A phenylalanine in a loop of the target lies at one end of a largely helical site rich in isoleucine and leucine. The target is a DUF3368 domain-containing protein from Cyanophyceae, and the binder is an 86-residue minibinder. Nothing here is synthesized or tested: all structures and binding effects are predictions.

Target sequence: MIDEQLGRQIAIEHNLKITGILGILIEAKRQGFIPLVKPILDDLINIAQFWVNPSLYNRILSIVRES

Starting binder: SEEEEIRRFVKKIYKGFPPVFTEEEREQAKIAFAYIYVYFKGPYELTKEEYREEIREAIEEIEEIMEEVEEEIEEEEEEEEEEEEE

Folding the sequences together gives this model.
Amino acid sequence: MIDEQLGRQIAIEHNLKITGILGILIEAKRQGFIPLVKPILDDLINIAQFWVNPSLYNRILSIVRES
Amino acid sequence: SEEEEIRRFVKKIYKGFPPVFTEEEREQAKIAFAYIYVYFKGPYELTKEEYREEIREAIEEIEEIMEEVEEEIEEEEEEEEEEEEE
Repeated sequence: MIDEQLGRQIAIEHNLKITGILGILIEAKRQGFIPLVKPILDDLINIAQFWVNPSLYNRILSIVRES
Repeated sequence: SEEEEIRRFVKKIYKGFPPVFTEEEREQAKIAFAYIYVYFKGPYELTKEEYREEIREAIEEIEEIMEEVEEEIEEEEEEEEEEEEE
């Protein structure tokens, strides 16, 4: 189940549509609203208590080149 | 203005995603937009409590924007149905 959801998420990110916080954060940085994704992502996890699995966390930071 | 730029960004992104967010995904999107909003308006030297309050206020603003988008989507769907009937 988790592996299937991860595979589906990766396909969406590369070839279809980006959804959820991944798409939001990536586009915000691309349009210049935020200089870095990582501080916001960390606040979402630590303060807002978001459930971001390690695979998604690393993928977001890799796409925006902050890992 | 910066507020108008963020409003446009939120509307464009939220409207461009598949309209079927689960309740959980919608809540997460709202909160993510709120953090972006506070960060973009200009980071002032804020205490931790002031930052949380700015986020709370931004969440309310973002909810209003998301509701506007949802209404726009419903109106567009109604207009498409009417055109197809002609």

Each mutant is built on and compared with the parent, the best design so far. Mutations always refer to the binder.

## Mutant 1

Q: In helix 2, binder I31 rests against target F50, and A32 grazes target I21, I24 and L44. Is I31→N + A32→V expected to improve, impair or maintain binding?

A: It likely improves binding, and this becomes the parent. N31 stays with target F50, while V32 nestles among target I21, I24, L25, L44 and F50. Valine plausibly fills hydrophobic space that alanine leaves empty, though neither mutation is tried alone.

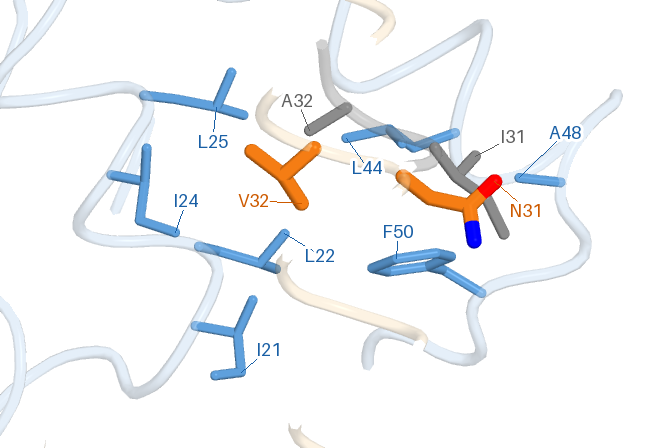
A32→V + I31→N near target I21, I24, L25, L44 and F50, with old side chains gray, new ones orange and target residues blue. Dashes in these pictures mark polar contacts in a single prediction; only those that persist from model to model count as bonds in the text.

## Mutant 2

Q: Binder E25 skims target I21, V32 occupies its hydrophobic patch, and Y35 meets target D43, L44 and A48. Would ordering E25→A + V32→T + Y35→F give me a better binder?

A: No, a worse one is predicted, so the parent stays. T32 loses target I21 and F50, A25 only brushes target K17, and F35 trades target A48 for I47. A hydroxyl among hydrocarbons at 32 is one plausible cost.

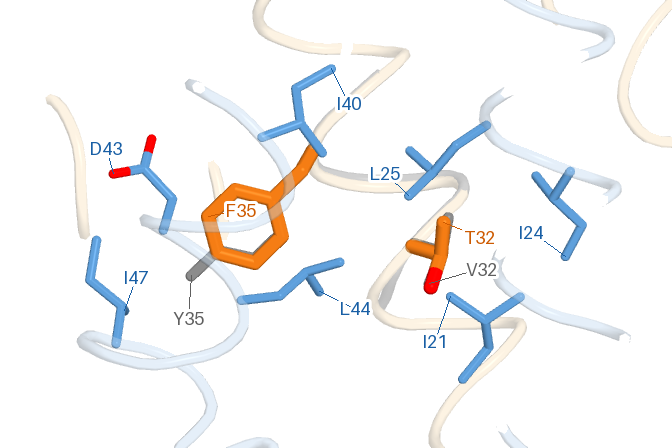
V32→T + Y35→F near target I24, L25, D43 and L44.

## Mutant 3

Q: Binder Q28, in helix 2, touches target I21 and F50. After Q28→L, how well does it bind?

A: Probably better than before, and the mutation is carried forward. L28 adds target I18 and L22, surroundings that likely suit leucine better than a polar amide. Nearby, binder E25 gains a hydrogen bond to target H14 and the V20 backbone gains one to target K17, although V32 loses target I21 and F50.

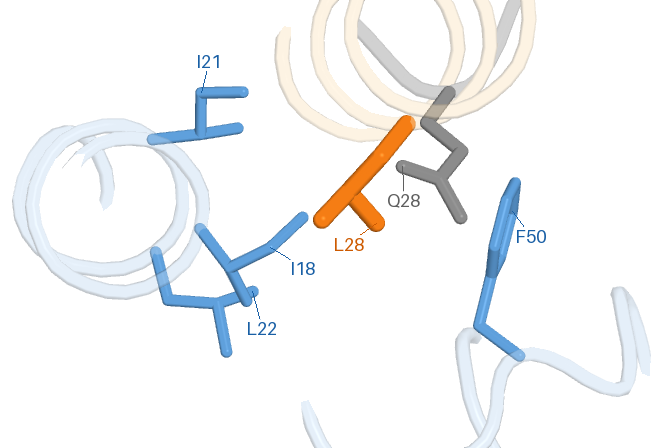
Q28→L near target I18, I21, L22 and F50.

## Mutant 4

Q: Binder E5, in helix 1, has only a glancing contact with target F33. Is the interaction likely to be reinforced by E5→Q?

A: No, it is likely left as is, and the parent stays. Q5 leans more closely on target F33, but this peripheral contact seems to add little.

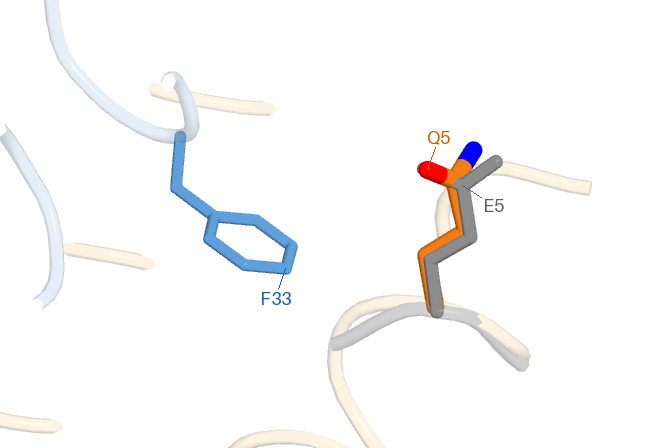
E5→Q beside target F33.

## Mutant 5

Q: Binder E27 touches target F50, L28 meets target I18, I21, L22 and F50, and Y35 covers target I40, D43 and L44. Should E27→R + L28→T + Y35→H be considered a downgrade?

A: Yes, a large predicted downgrade, and it is dropped. R27 finds no lasting contact, T28 loses target I18 and L22, and H35 loses target D43. Binder E25 also lets go of target H14. Smaller, more polar residues at 28 and 35 probably cover the surface less well.

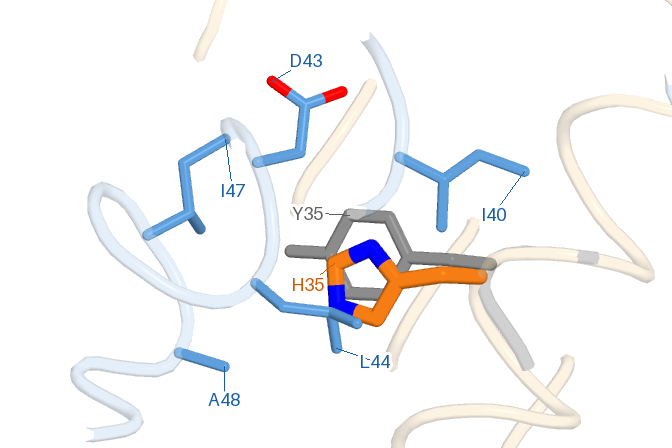
Y35→H near target I40, D43 and L44.

## Mutant 6

Q: Binder E5 grazes target F33, and Y35 spans target I40, D43 and L44. Is E5→Q + Y35→T expected to improve, impair or maintain binding?

A: It likely impairs binding severely, so the parent stays. Q5 again meets target F33, while T35 reaches only target I40. Since E5→Q alone is neutral, Y35→T is the probable cause: threonine is too short to stand in for the ring.

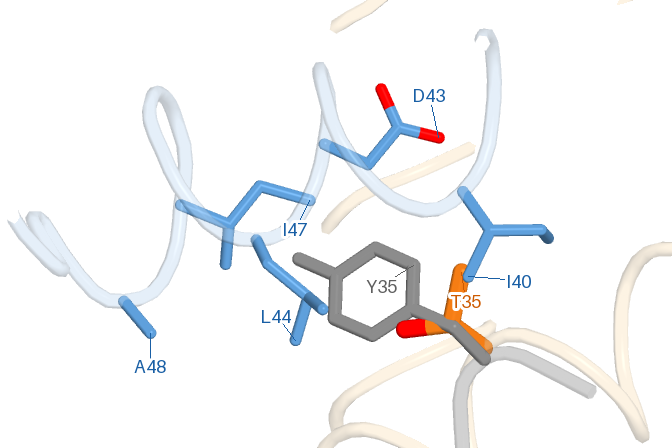
Y35→T near target I40, D43 and L44.

## Mutant 7

Q: Binder E5 skims target F33, I6 rests on it, and I36 meets target L25 and A28. Would ordering E5→Y + I6→V + I36→M give me a better binder?

A: No, a far worse one is predicted, and it is set aside. The binder cannot be placed reliably on the target, so there are no trustworthy contacts to explain the loss.

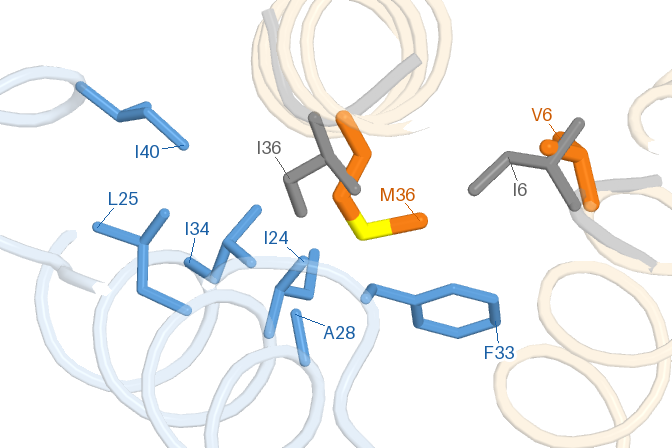
I36→M + I6→V near target L25, A28 and F33.

## Mutant 8

Q: Binder V20, in a loop, hydrogen-bonds to target K17 through its backbone. After V20→I, how well does it bind?

A: Probably about as well as before, and the parent is kept. I20 makes the same backbone bond, which an extra side-chain carbon apparently leaves undisturbed.

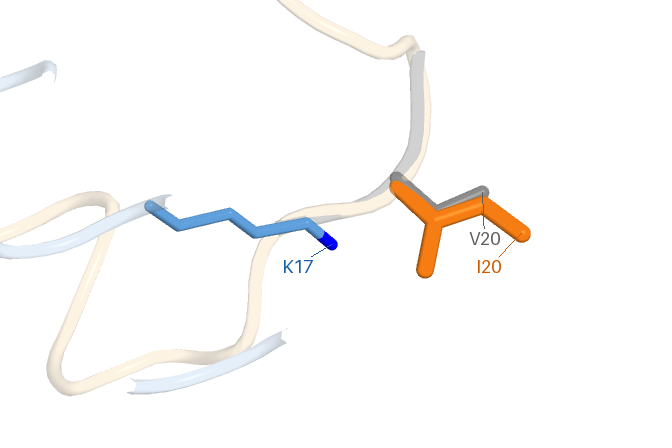
V20→I beside target K17.

## Mutant 9

Q: In the same loop, binder F17 touches target G20, I21 and I24, and F21 touches target K17 and I21. Binder E27 meets target F50. Is the interaction likely to be reinforced by F17→L + F21→L + E27→R?

A: Yes, likely reinforced, and this becomes the parent. L17 keeps only target I24, L21 keeps target K17, and R27 lies against target F50. Binder P18 now reaches target K17 too. The contacts do not readily explain the gain. Smaller side chains may let the loop settle, or arginine may suit the aromatic ring, but the effects are not separated.

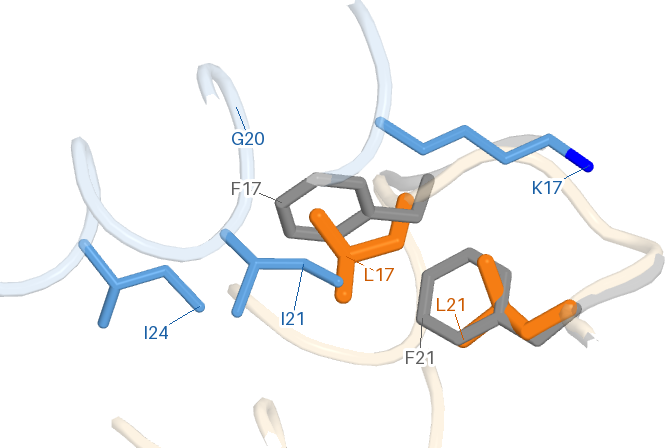
F17→L + F21→L near target K17, G20, I21 and I24.

## Mutant 10

Q: Binder F9, in helix 1, lies among target I24, E27, A28, Q31 and F33, and binder R27 touches target F50. Should F9→R + R27→E be considered a downgrade?

A: Yes, a steep predicted downgrade, and the parent stands. R9 hydrogen-bonds to target Q31 and keeps target F33, but loses the rest. Binder E27 still touches target F50. The new bond probably cannot replace the ring's broad packing, though the reversal at 27 may contribute.

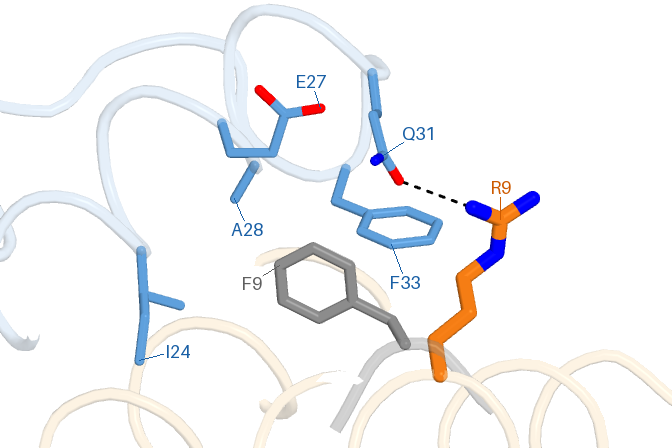
F9→R near target I24, E27, A28, Q31 and F33.

## Mutant 11

Q: Binder E24 brushes target H14 and F50, and binder F33 sits against target I24. Is E24→A + F33→Y expected to improve, impair or maintain binding?

A: It likely impairs binding greatly, and it is dropped. A24 still grazes target F50, and Y33 still meets target I24. Such similar contacts do not explain the loss, though the added hydroxyl might be poorly accommodated.

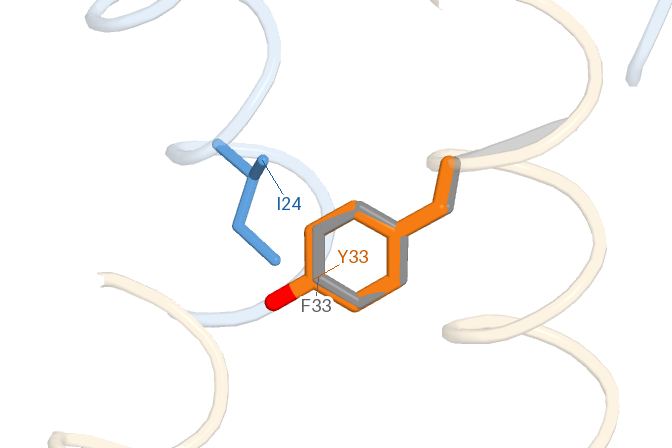
Binder F33→Y beside target I24.

## Mutant 12

Q: Binder R27 touches target F50, Y35 covers target I40, D43 and L44, and F40 meets target F33. Would ordering R27→V + Y35→F + F40→M give me a better binder?

A: No, an equivalent one is predicted, so the parent stays. Each new residue keeps the same partners. This suggests that the ring at 35 matters more than its hydroxyl, and that Y35→F is not the main problem in mutant 2.

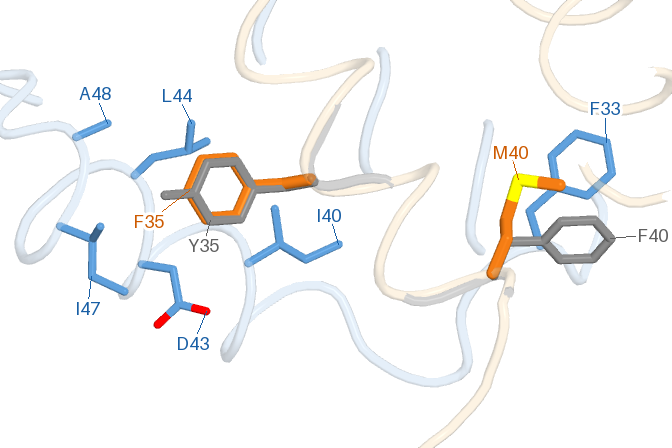
Y35→F + F40→M near target F33, I40, D43 and L44.

## Mutant 13

Q: Binder V32 meets target I24, L25 and L44, Y35 covers target I40, D43 and L44, and R52 in helix 3 skims target I47. After V32→I + Y35→K + R52→K, how well does it bind?

A: Probably far less well than before, and the parent is kept. I32 adds target I21 and L22, and K35 forms a salt bridge with target D43, while K52 has no stable partner. Binder E25 loses target H14. Isoleucine may crowd the patch, or lysine may be a poor substitute for a ring beside hydrophobic residues.

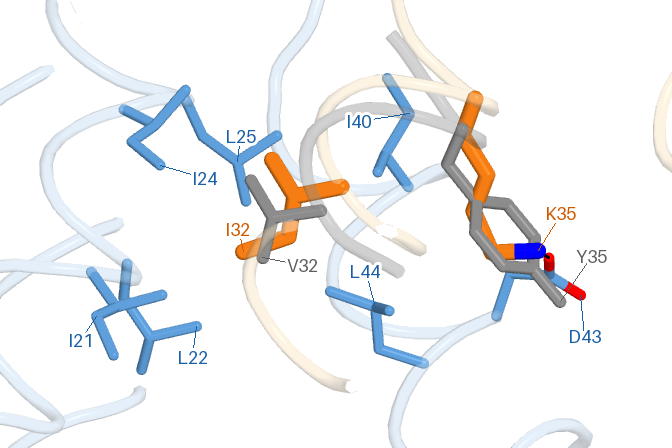
V32→I + Y35→K near target I21, L22, I24, D43 and L44.

## Mutant 14

Q: Binder P18 and the V20 backbone both engage target K17, and binder F40 rests on target F33. Is the interaction likely to be reinforced by P18→Q + V20→W + F40→Q?

A: No, likely undermined, so the parent stays. Q18 drifts off the target, and W20 only grazes target K17, without the backbone bond. Q40 still meets target F33. A reshaped loop or a polar residue against that ring could each be responsible.

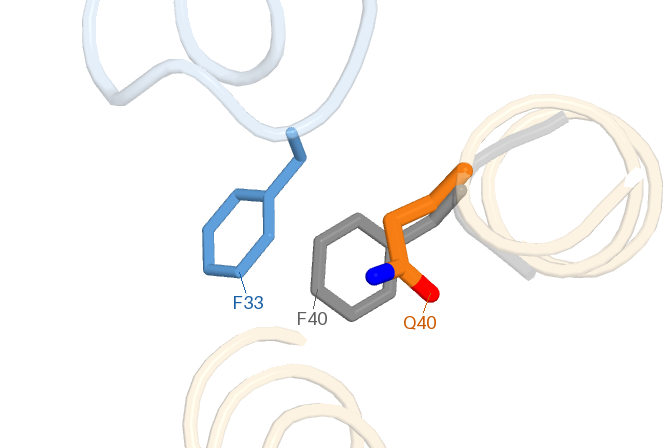
F40→Q beside target F33.

## Mutant 15

Q: Binder L28 meets target I18, I21, L22 and F50, I36 meets target L25, A28 and I34, and F40 touches target F33. Should L28→Y + I36→Q + F40→Y be considered a downgrade?

A: Yes, a large predicted downgrade, and it is not kept. Y28 and Y40 retain their partners, but Q36 holds only target A28. Lost hydrophobic packing at 36 is a plausible cause, as is excess bulk at 28.

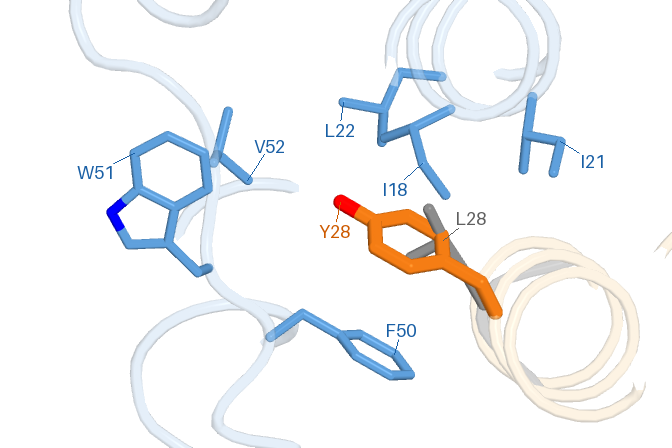
L28→Y near target I18, I21, L22 and F50.

## Mutant 16

Q: Binder A29 sits against target I21, and N31 against target F50. Is A29→Y + N31→V expected to improve, impair or maintain binding?

A: It likely impairs binding sharply, and the parent stays. Y29 adds target I24 and V31 keeps target F50, but binder P18 and V20 lose target K17, and binder F9 loses target I24. The bulky tyrosine may push neighbouring segments away.

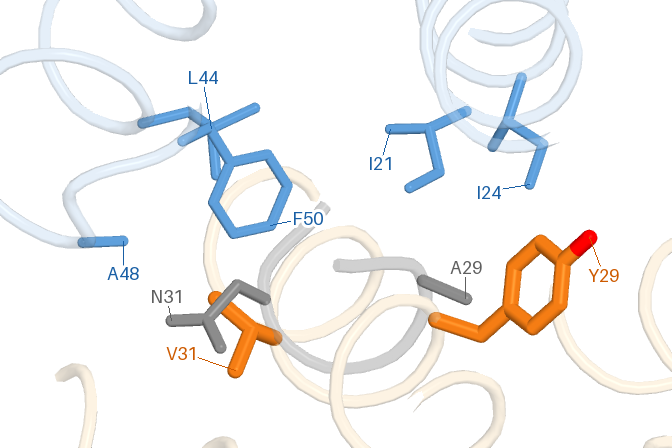
A29→Y + N31→V near target I21, I24 and F50.

## What the target wants

The best design is mutant 9, which carries F17→L + F21→L + E27→R + Q28→L + I31→N + A32→V. It is predicted to bind far better than the starting binder, with a confidently modelled interface.

Final binder: SEEEEIRRFVKKIYKGLPPVLTEEERRLAKNVFAYIYVYFKGPYELTKEEYREEIREAIEEIEEIMEEVEEEIEEEEEEEEEEEEE

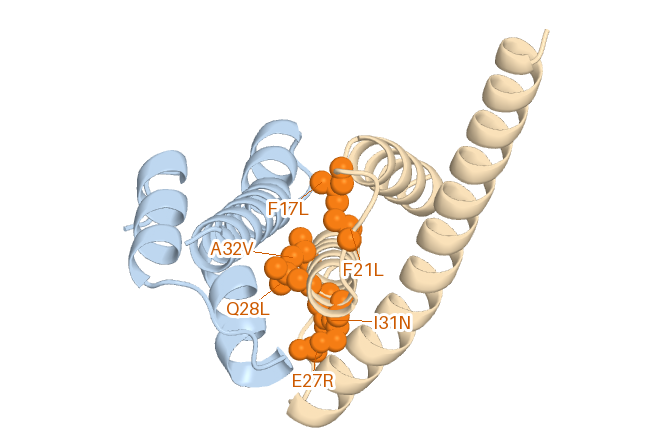
The final complex, with the target pale blue, the binder pale orange and side chains that differ from the start as orange spheres.

The predictions favor medium-sized hydrophobic residues along binder helix 2: leucine at 28 against target I18, I21, L22 and F50, and valine at 32 against target I24, L25 and L44. They also favor tyrosine or phenylalanine at 35, over target I40, D43 and L44. Positions 28 and 35 have the clearest evidence.

With less certainty, since the mutations come in groups, they favor keeping binder F9, A29, F33 and I36, along with leucines at 17 and 21. The modelled interface also has hydrogen bonds from the binder's V20 backbone to target K17, from E25 to target H14, and from Y39 and Y51 to target D43. Glutamine at binder position 5, isoleucine at 20, valine at 27 and methionine at 40 appear tolerated.

The predictions disfavor a short side chain at 35, and mutants with polar residues at 9, 28, 32 or 36, or tyrosine at 28 or 29, all fare worse. A new hydrogen bond or salt bridge does not appear to make up for giving up a well-placed ring.